The target is a response regulator from Hyphomicrobiales.

Target sequence: MGSGITTVVDGDETVRALIIEDETLIAFLLEETLESMGYTELKVAATQAEAVRLAREFPPALVTTDVRLLAGCGIDAALAICAERPVPVVFVTGNATRVRRRILEPVIVEKPFSPEALAPAIERARASPGLRPAIASV

Starting binder sequence: MSAYERARRMIRAHKRAIRRALRRAERERDSRRARRVKRRLRRALRDLERDGERDLRQIRRARNPREAERIYERANERIWREYRELERFLKRQ

A model of the two together, with the target as the first chain:
Amino acid sequence: MGSGITTVVDGDETVRALIIEDETLIAFLLEETLESMGYTELKVAATQAEAVRLAREFPPALVTTDVRLLAGCGIDAALAICAERPVPVVFVTGNATRVRRRILEPVIVEKPFSPEALAPAIERARASPGLRPAIASV
Amino acid sequence: MSAYERARRMIRAHKRAIRRALRRAERERDSRRARRVKRRLRRALRDLERDGERDLRQIRRARNPREAERIYERANERIWREYRELERFLKRQ
């Protein structure tokens, strides 16, 4: 009869992260890094469509995304996700210029990245969840 | 955080990621392809351990923080390049 355990699981996405990355080893690196920061429920999407679907089914507390995907664009994926529900987004990419052209005040970690660069970027992203397009007609 | 500590954490994260890939490969059905993948991943892990230890020694011997930072940056670039080469290898399998 003992119930010293809360029946409310972390009833939301506080430990959940979505990694949008189509290169498997890079996704593993991101998983290892985010796990060390307390994100214990990780999902990886390799395509734009998969990312949007996973974010709906398993709403994340954080999104990290590359820009260029084999099928789709990580910027477009993140915009679609945030249009439904603003979330912290960190762009992990070798093409920061493309992100800055599309997103107002984006949080970017440039490749090659070190794992310790992610923590302060995540904190900046958490302070301003969601994305604002830099150009309305993009 | 010092260049040494950042390098140590960077190397550890890459090693752990390669170990994750290796664990995944070890769960697959045995085949010539699977054995090639596991051998390559094990080699990458050994090389990273050896080269990472060398990087850490070089950073520790740095004359000043600027030199330590340059060594760190070169190590990070090299490890990233090697990691991408490993990714390309895996895609071809």

All structures and binding outcomes here are computed predictions, not measurements.

The first mutant is Ala17Gln + Asn76Tyr. Ala17, on binder helix 1, rests against target Phe28 and Leu29, while Asn76, on helix 3, grazes target Pro112 and Phe113. The thing to know about this pair is that it is predicted to weaken the interaction greatly. No reliable bound arrangement emerges. Two larger side chains may crowd the interface, but neither can be blamed alone. The starting design remains the parent sequence, which only an improvement replaces.

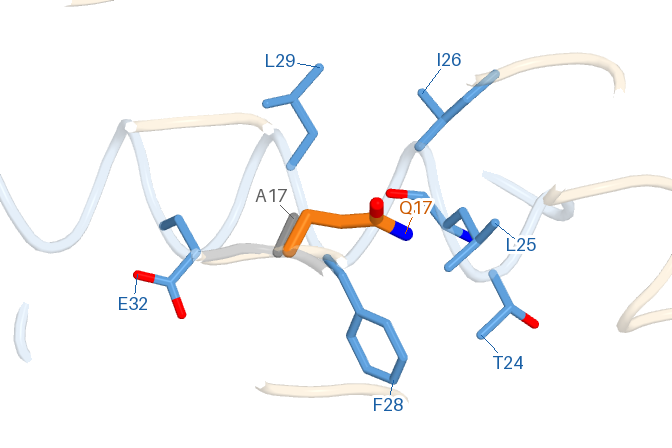
Ala17Gln overlaid on the parent's pose near target Phe28 and Leu29, with the old side chain gray, the new one orange and target residues blue. Only one of the repeated predictions is pictured each time, with dashes for its possible hydrogen bonds; the discussion ignores those that don't recur across predictions.

Met10Ile changes a helix 1 residue that lies against target Pro115. The computed outcome is a complex of about the same stability. Isoleucine touches target Ser114 instead, while binder Tyr72 loses its hydrogen bond to that serine and binder Glu87 gains one to the backbone of target Ile26. These exchanges may roughly cancel, and Met10 stays.

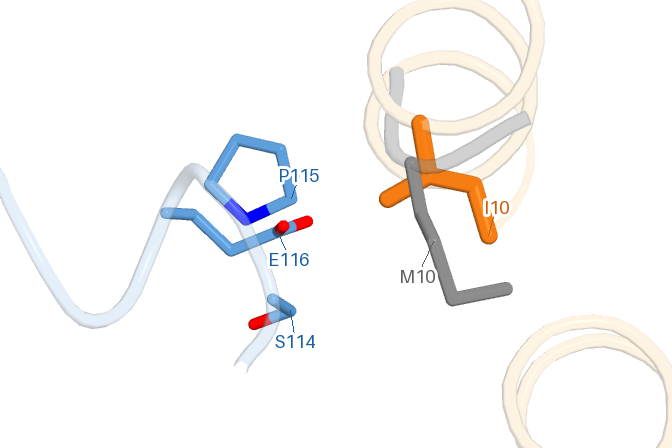
Met10Ile beside target Ser114, Pro115 and Glu116.

Trp80Met replaces a large helix 3 ring that contacts target Ile26 and the target loop residues Lys111, Pro112 and Phe113. The modelled interaction loses a great deal of strength against the parent sequence. Of those partners, methionine keeps only Phe113. A slim, flexible chain probably cannot cover the surface that the broad indole spans.

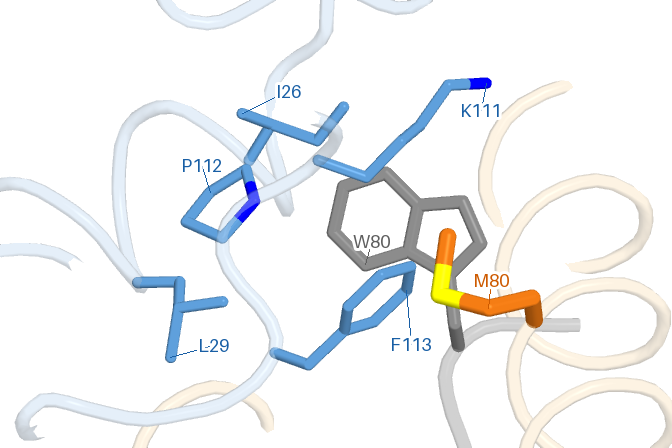
Trp80Met among target Ile26, Leu29, Lys111, Pro112 and Phe113.

Tyr83Ser shortens a helix 3 residue that touches target Leu25 and Leu29 and hydrogen bonds to the Leu25 backbone. Carrying it, the binder is essentially unchanged in predicted binding. Serine hardly reaches Leu25, but binder Trp80 picks up contact with Leu29, which may compensate. The tyrosine seems dispensable, though the substitution is not adopted.

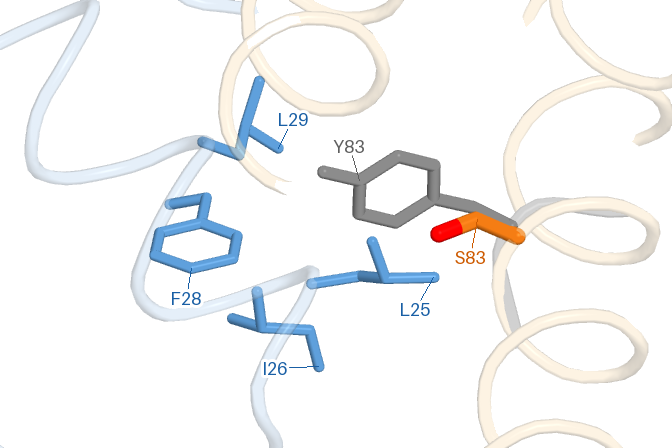
Tyr83Ser near target Leu25, Ile26, Phe28 and Leu29.

Ala17Met + Glu77Val alters the alanine facing target Phe28 and Leu29, along with a helix 3 glutamate that has no lasting target contact. For binding, the pair is predicted to be detrimental. Met17 adds contact with target Leu25 and Val77 makes no steady contact, while binder Tyr83 loses its backbone hydrogen bond and its hold on target Leu29. Extra bulk at position 17 may disturb nearby packing, though an effect of the valine cannot be excluded.

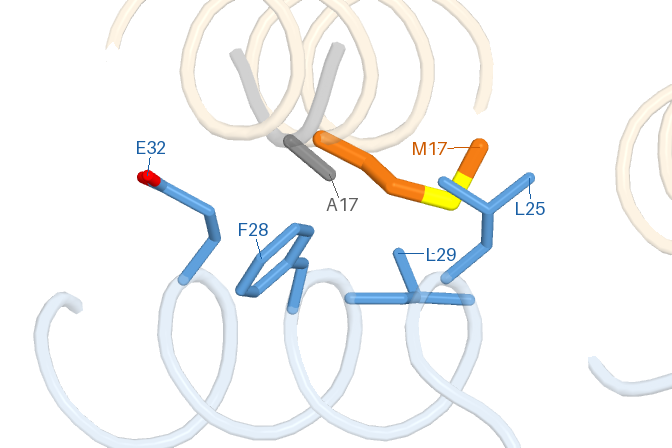
Ala17Met with target Leu25, Phe28, Leu29 and Glu32.

Ala13Glu + Asn76His changes a helix 1 alanine that touches target Pro115 and the asparagine that skims target Pro112 and Phe113. The point to remember is that this pair weakens the predicted interaction. Yet Glu13 adds a hydrogen bond to target Thr33, and His76 meets Pro112 and bonds to the Phe113 backbone. Elsewhere, binder Tyr72 and Tyr83 lose hydrogen bonds to target Ser114 and Leu25, respectively. Perhaps the new bonds do not repay the cost of taking polar groups out of water.

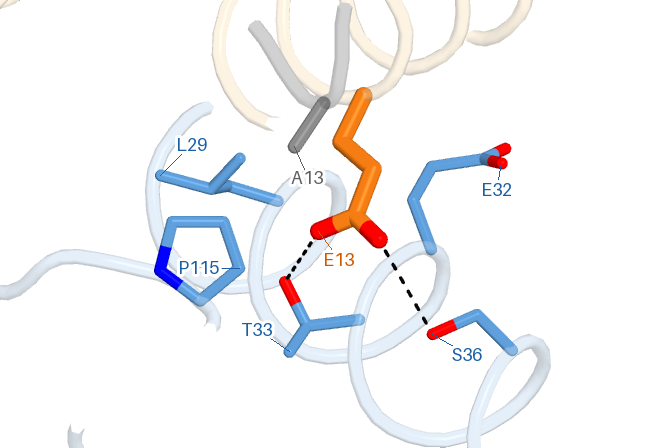
Ala13Glu near target Leu29, Glu32, Thr33 and Pro115.

Trp80Phe puts a different aromatic ring where tryptophan spans target Ile26 and Lys111 through Phe113. The predicted outcome is a less stable complex. Phenylalanine reaches the same partners, but binder Tyr83 loses its bond to target Leu25 and its contact with target Leu29. The smaller ring probably fills the site less completely.

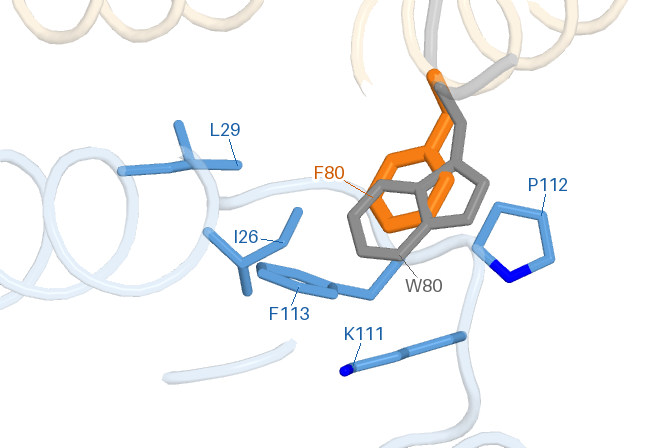
Trp80Phe among target Ile26, Leu29, Lys111, Pro112 and Phe113.

Arg16Lys + Glu87Tyr changes two charged residues. Arg16, on helix 1, forms a salt bridge with target Glu32. Glu87, on helix 3, lies against target Glu23, Thr24 and Leu25 and hydrogen bonds to the backbone of the latter two. The computed interaction loses much of its strength against the parent sequence. The binder cannot be placed with confidence, so no contacts explain the result. Loss of the backbone bonds is plausible, but the pair does not isolate it.

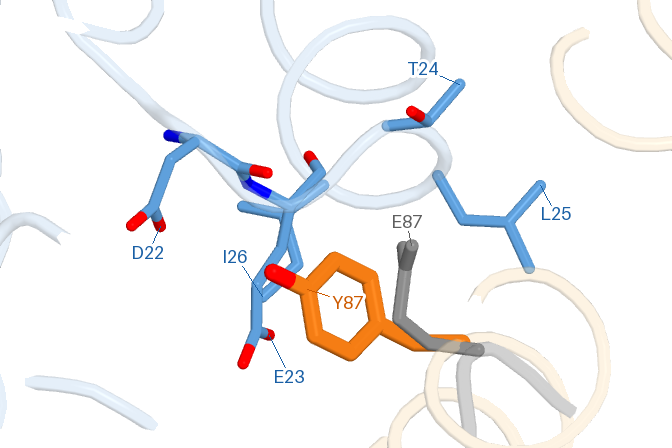
Glu87Tyr overlaid on the parent's pose beside target Glu23, Thr24 and Leu25.

Ala17Gly removes the methyl group that meets target Phe28 and Leu29. With glycine here, the binder is expected to be impaired in binding. The residue now only brushes target Phe28 and Glu32. Glycine gives up nonpolar contact and tends to loosen helices, and either could matter. Together with the paired glutamine and methionine mutants, this suggests a space suited to alanine.

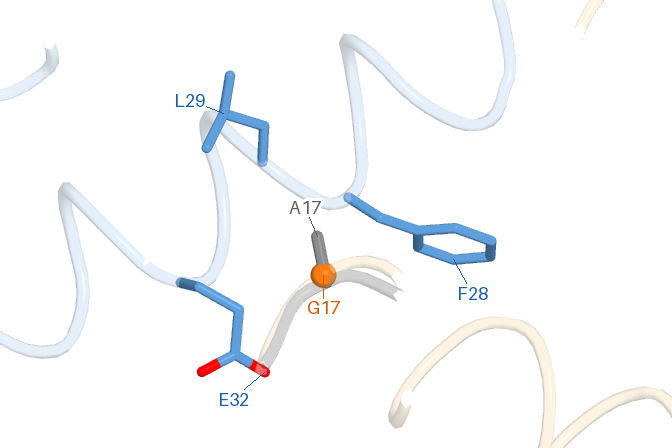
Ala17Gly facing target Phe28, Leu29 and Glu32.

Glu87Lys reverses the charge of the residue that bonds to the backbone of target Thr24 and Leu25 while sitting near the negative target Glu23. For predicted binding, it is strongly detrimental. No dependable complex is obtained, although lysine might seem a natural partner for Glu23. Thr24 and Leu25 begin a target helix, where exposed backbone NH groups favor a negative hydrogen bond acceptor. Lysine cannot fill that role, which probably outweighs the neighboring charge.

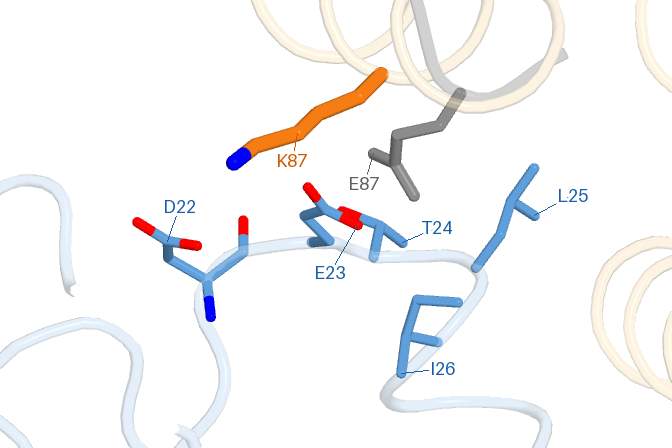
Glu87Lys with target Asp22 through Ile26.

Arg20Lys changes a helix 1 residue that leans on target Phe28 and forms salt bridges with target Glu32 and Glu35. The thing to know about this substitution is that it strengthens the modelled interaction. Lysine keeps Phe28 and Glu32 and pairs with target Glu31 in place of Glu35, while binder Glu87 gains a bond to the backbone of target Ile26. The shorter cation may fit this acidic patch more comfortably. This mutant becomes the parent sequence.

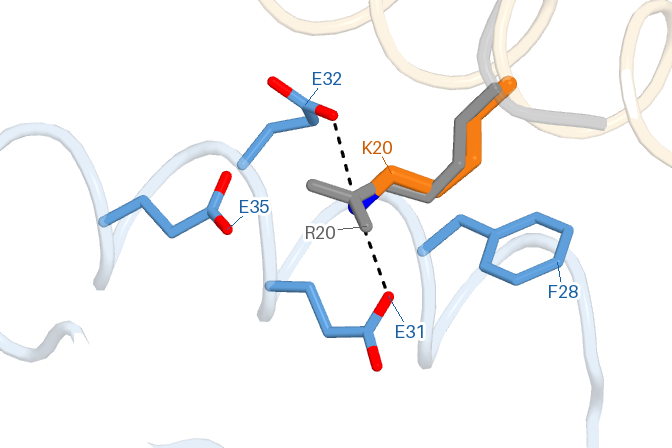
Arg20Lys beside target Phe28, Glu31, Glu32 and Glu35.

Tyr83Leu replaces a tyrosine that now touches target Leu25, Ile26 and Leu29 and bonds to the Leu25 backbone. The computed outcome is a more stable complex. Leucine retains only the packing against Leu25, and binder Glu87 loses both its close approach to the charge of target Glu23 and its bond to Ile26. The contacts alone do not settle the reason, but a compact, helix-favoring hydrophobe may suit this nonpolar patch better than tyrosine or serine. Leu83 joins Lys20 in the parent sequence.

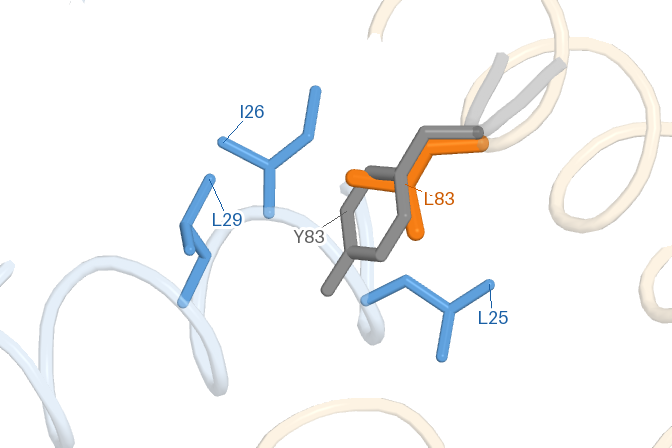
Tyr83Leu near target Leu25, Ile26 and Leu29.

Lys20Glu + Glu87Gln alters the lysine paired with target Glu31 and Glu32 and the glutamate bonded to the backbone of target Thr24 and Leu25. The predicted interaction falls far below the parent sequence in strength. Glu20 still touches target Phe28 but has no salt bridges, whereas Gln87 keeps the backbone bonds. Repulsion from the acidic patch is a likely cause, although losing the charge at position 87 may also contribute.

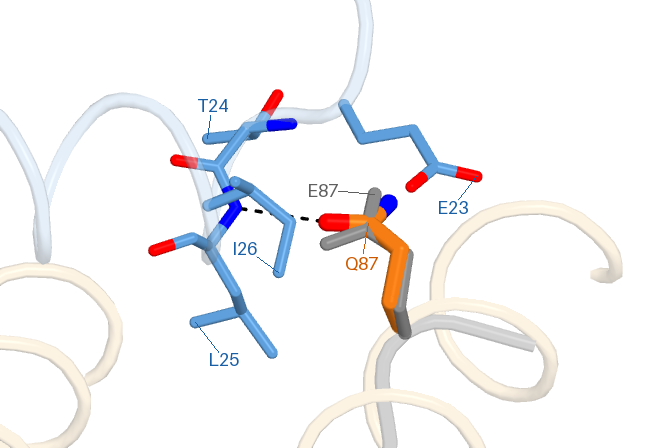
Glu87Gln beside target Glu23, Thr24, Leu25 and Ile26.

Arg6Lys changes the helix 1 residue that forms a salt bridge with target Glu116. Carrying it, the binder is about level with the parent sequence in computed binding. Lysine still touches Glu116 but loses the bridge, suggesting that this ion pair contributes little. Arg6 is retained.

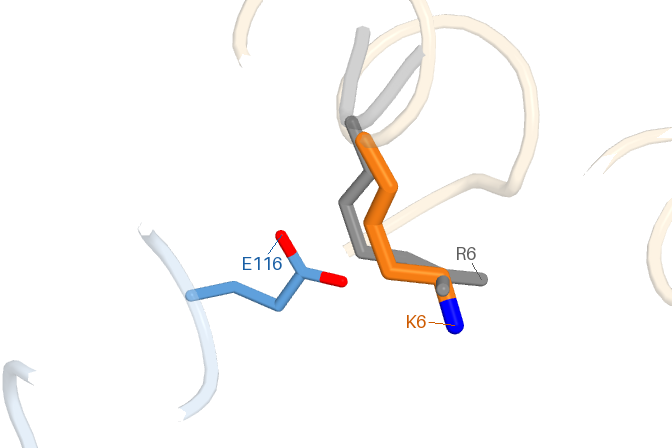
Arg6Lys next to target Glu116.

Tyr72Phe + Leu86Tyr makes two changes on helix 3, where Tyr72 hydrogen bonds to target Ser114 and Glu116 and Leu86 contacts target Leu25. For binding, the pair is predicted to be beneficial. Phe72 rests on Ser114 without those bonds, and Tyr86 keeps the contact with Leu25. Binder Ile18 now reaches Leu25 as binder Glu87 and Leu90 stop packing against it, and binder Lys20 adds a bridge to target Glu35. The interface may have settled into a better fit, but neither substitution can take sole credit. Both enter the parent sequence.

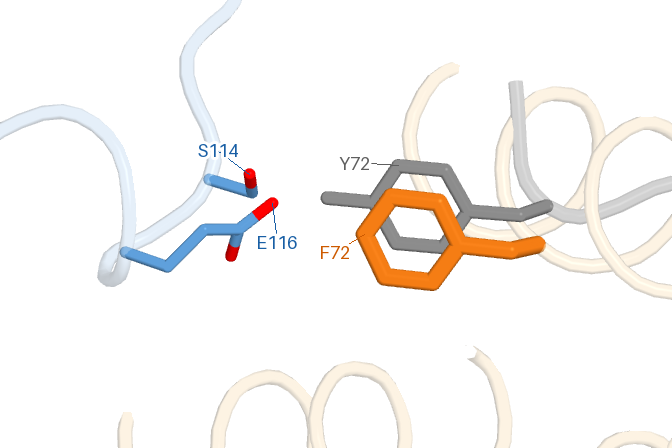
Tyr72Phe beside target Ser114 and Glu116.

Trp80Phe returns in this new background, where tryptophan contacts target Ile26, Leu29 and Lys111 through Phe113 and hydrogen bonds to the Phe113 backbone. What matters here is that the substitution weakens the predicted interaction. Phenylalanine keeps the packing partners but has no ring NH to donate the bond. Since it also fell short when the parent lacked that bond, ring size probably matters too.

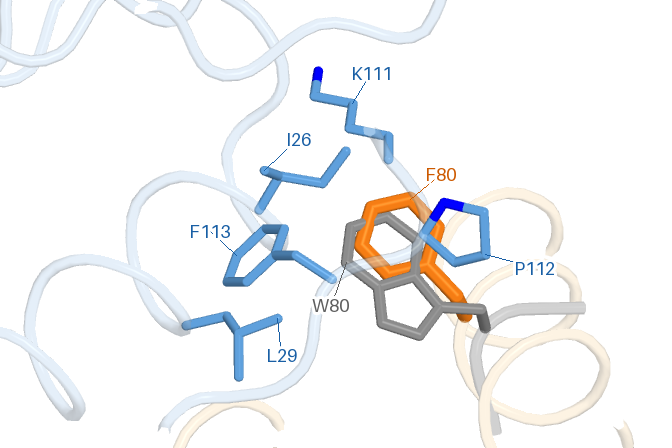
Trp80Phe in the updated parent, among target Ile26, Leu29 and Lys111 through Phe113.

Glu87Asn puts a shorter, neutral residue where glutamate touches target Glu23 and bonds to the backbone of target Thr24 and Leu25. The modelled outcome is a destabilized complex. Asparagine stays against Glu23 but loses the backbone bonds. Glutamine kept them earlier, so asparagine is probably too short to reach.

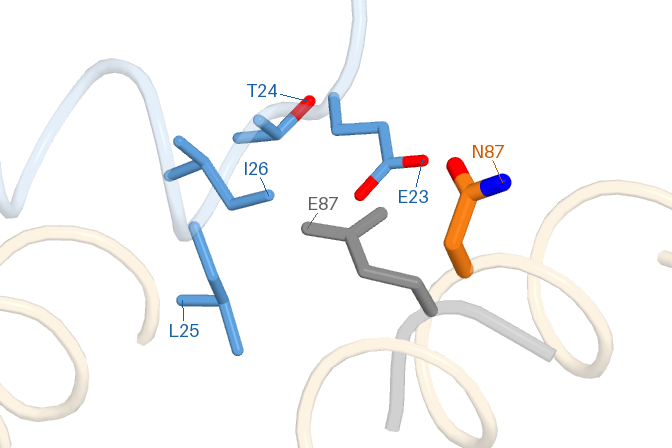
Glu87Asn with target Glu23, Thr24, Leu25 and Ile26.

Arg9Phe changes a helix 1 residue with no persistent target contact. The mutant's computed interaction loses strength against the parent sequence. Phenylalanine gains contact with target Ser36 and Pro115 and nothing is lost elsewhere, so the contacts leave this result unexplained. Arg9 stays.

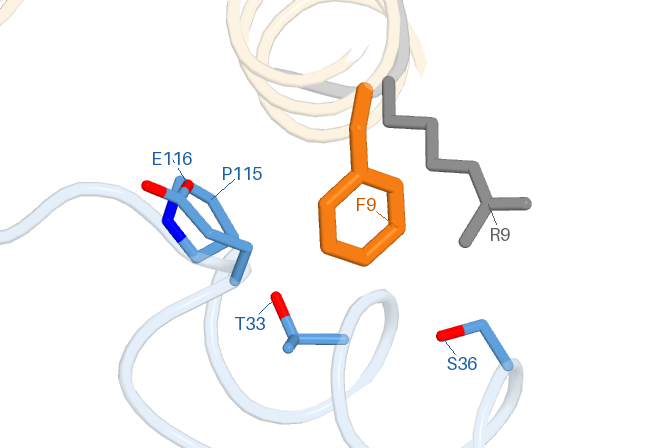
Arg9Phe near target Thr33, Ser36, Pro115 and Glu116.

The best design overall carries Arg20Lys + Tyr72Phe + Tyr83Leu + Leu86Tyr, and its predicted binding is far better than that of the starting design.

Final binder sequence: MSAYERARRMIRAHKRAIRKALRRAERERDSRRARRVKRRLRRALRDLERDGERDLRQIRRARNPREAERIFERANERIWRELREYERFLKRQ

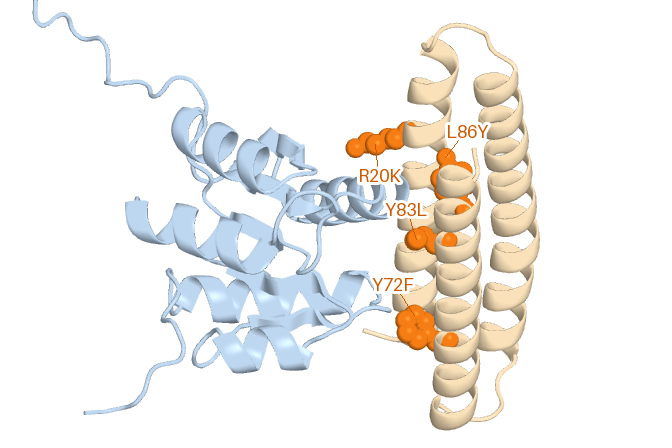
The final complex, with the target pale blue, the binder pale orange and the side chains that differ from the start as orange spheres.

For this target, the predictions favor two anchors on binder helix 3. Position 80 does best with tryptophan, whose broad ring reaches from target Ile26 and Leu29 to the loop at Lys111 through Phe113. Position 87 does best with glutamate, which accepts hydrogen bonds from the backbone of target Thr24 and Leu25 despite the nearby target Glu23. On helix 1, they favor a small alanine at position 17 against target Phe28 and Leu29, and lysine at position 20, alongside Arg16, facing the target's acidic patch of Glu31, Glu32 and Glu35.

Around that core, the predictions favor leucine at binder position 83 against target Leu25, and Phe72 with Tyr86 as a pair, while positions 6 and 10 tolerate the conservative substitutions tried. They disfavor a smaller side chain at 80, a short or positive one at 87, glycine at 17 and phenylalanine at 9. On the less direct evidence of paired substitutions, they also advise against bulk at 17 and negative charge at 20.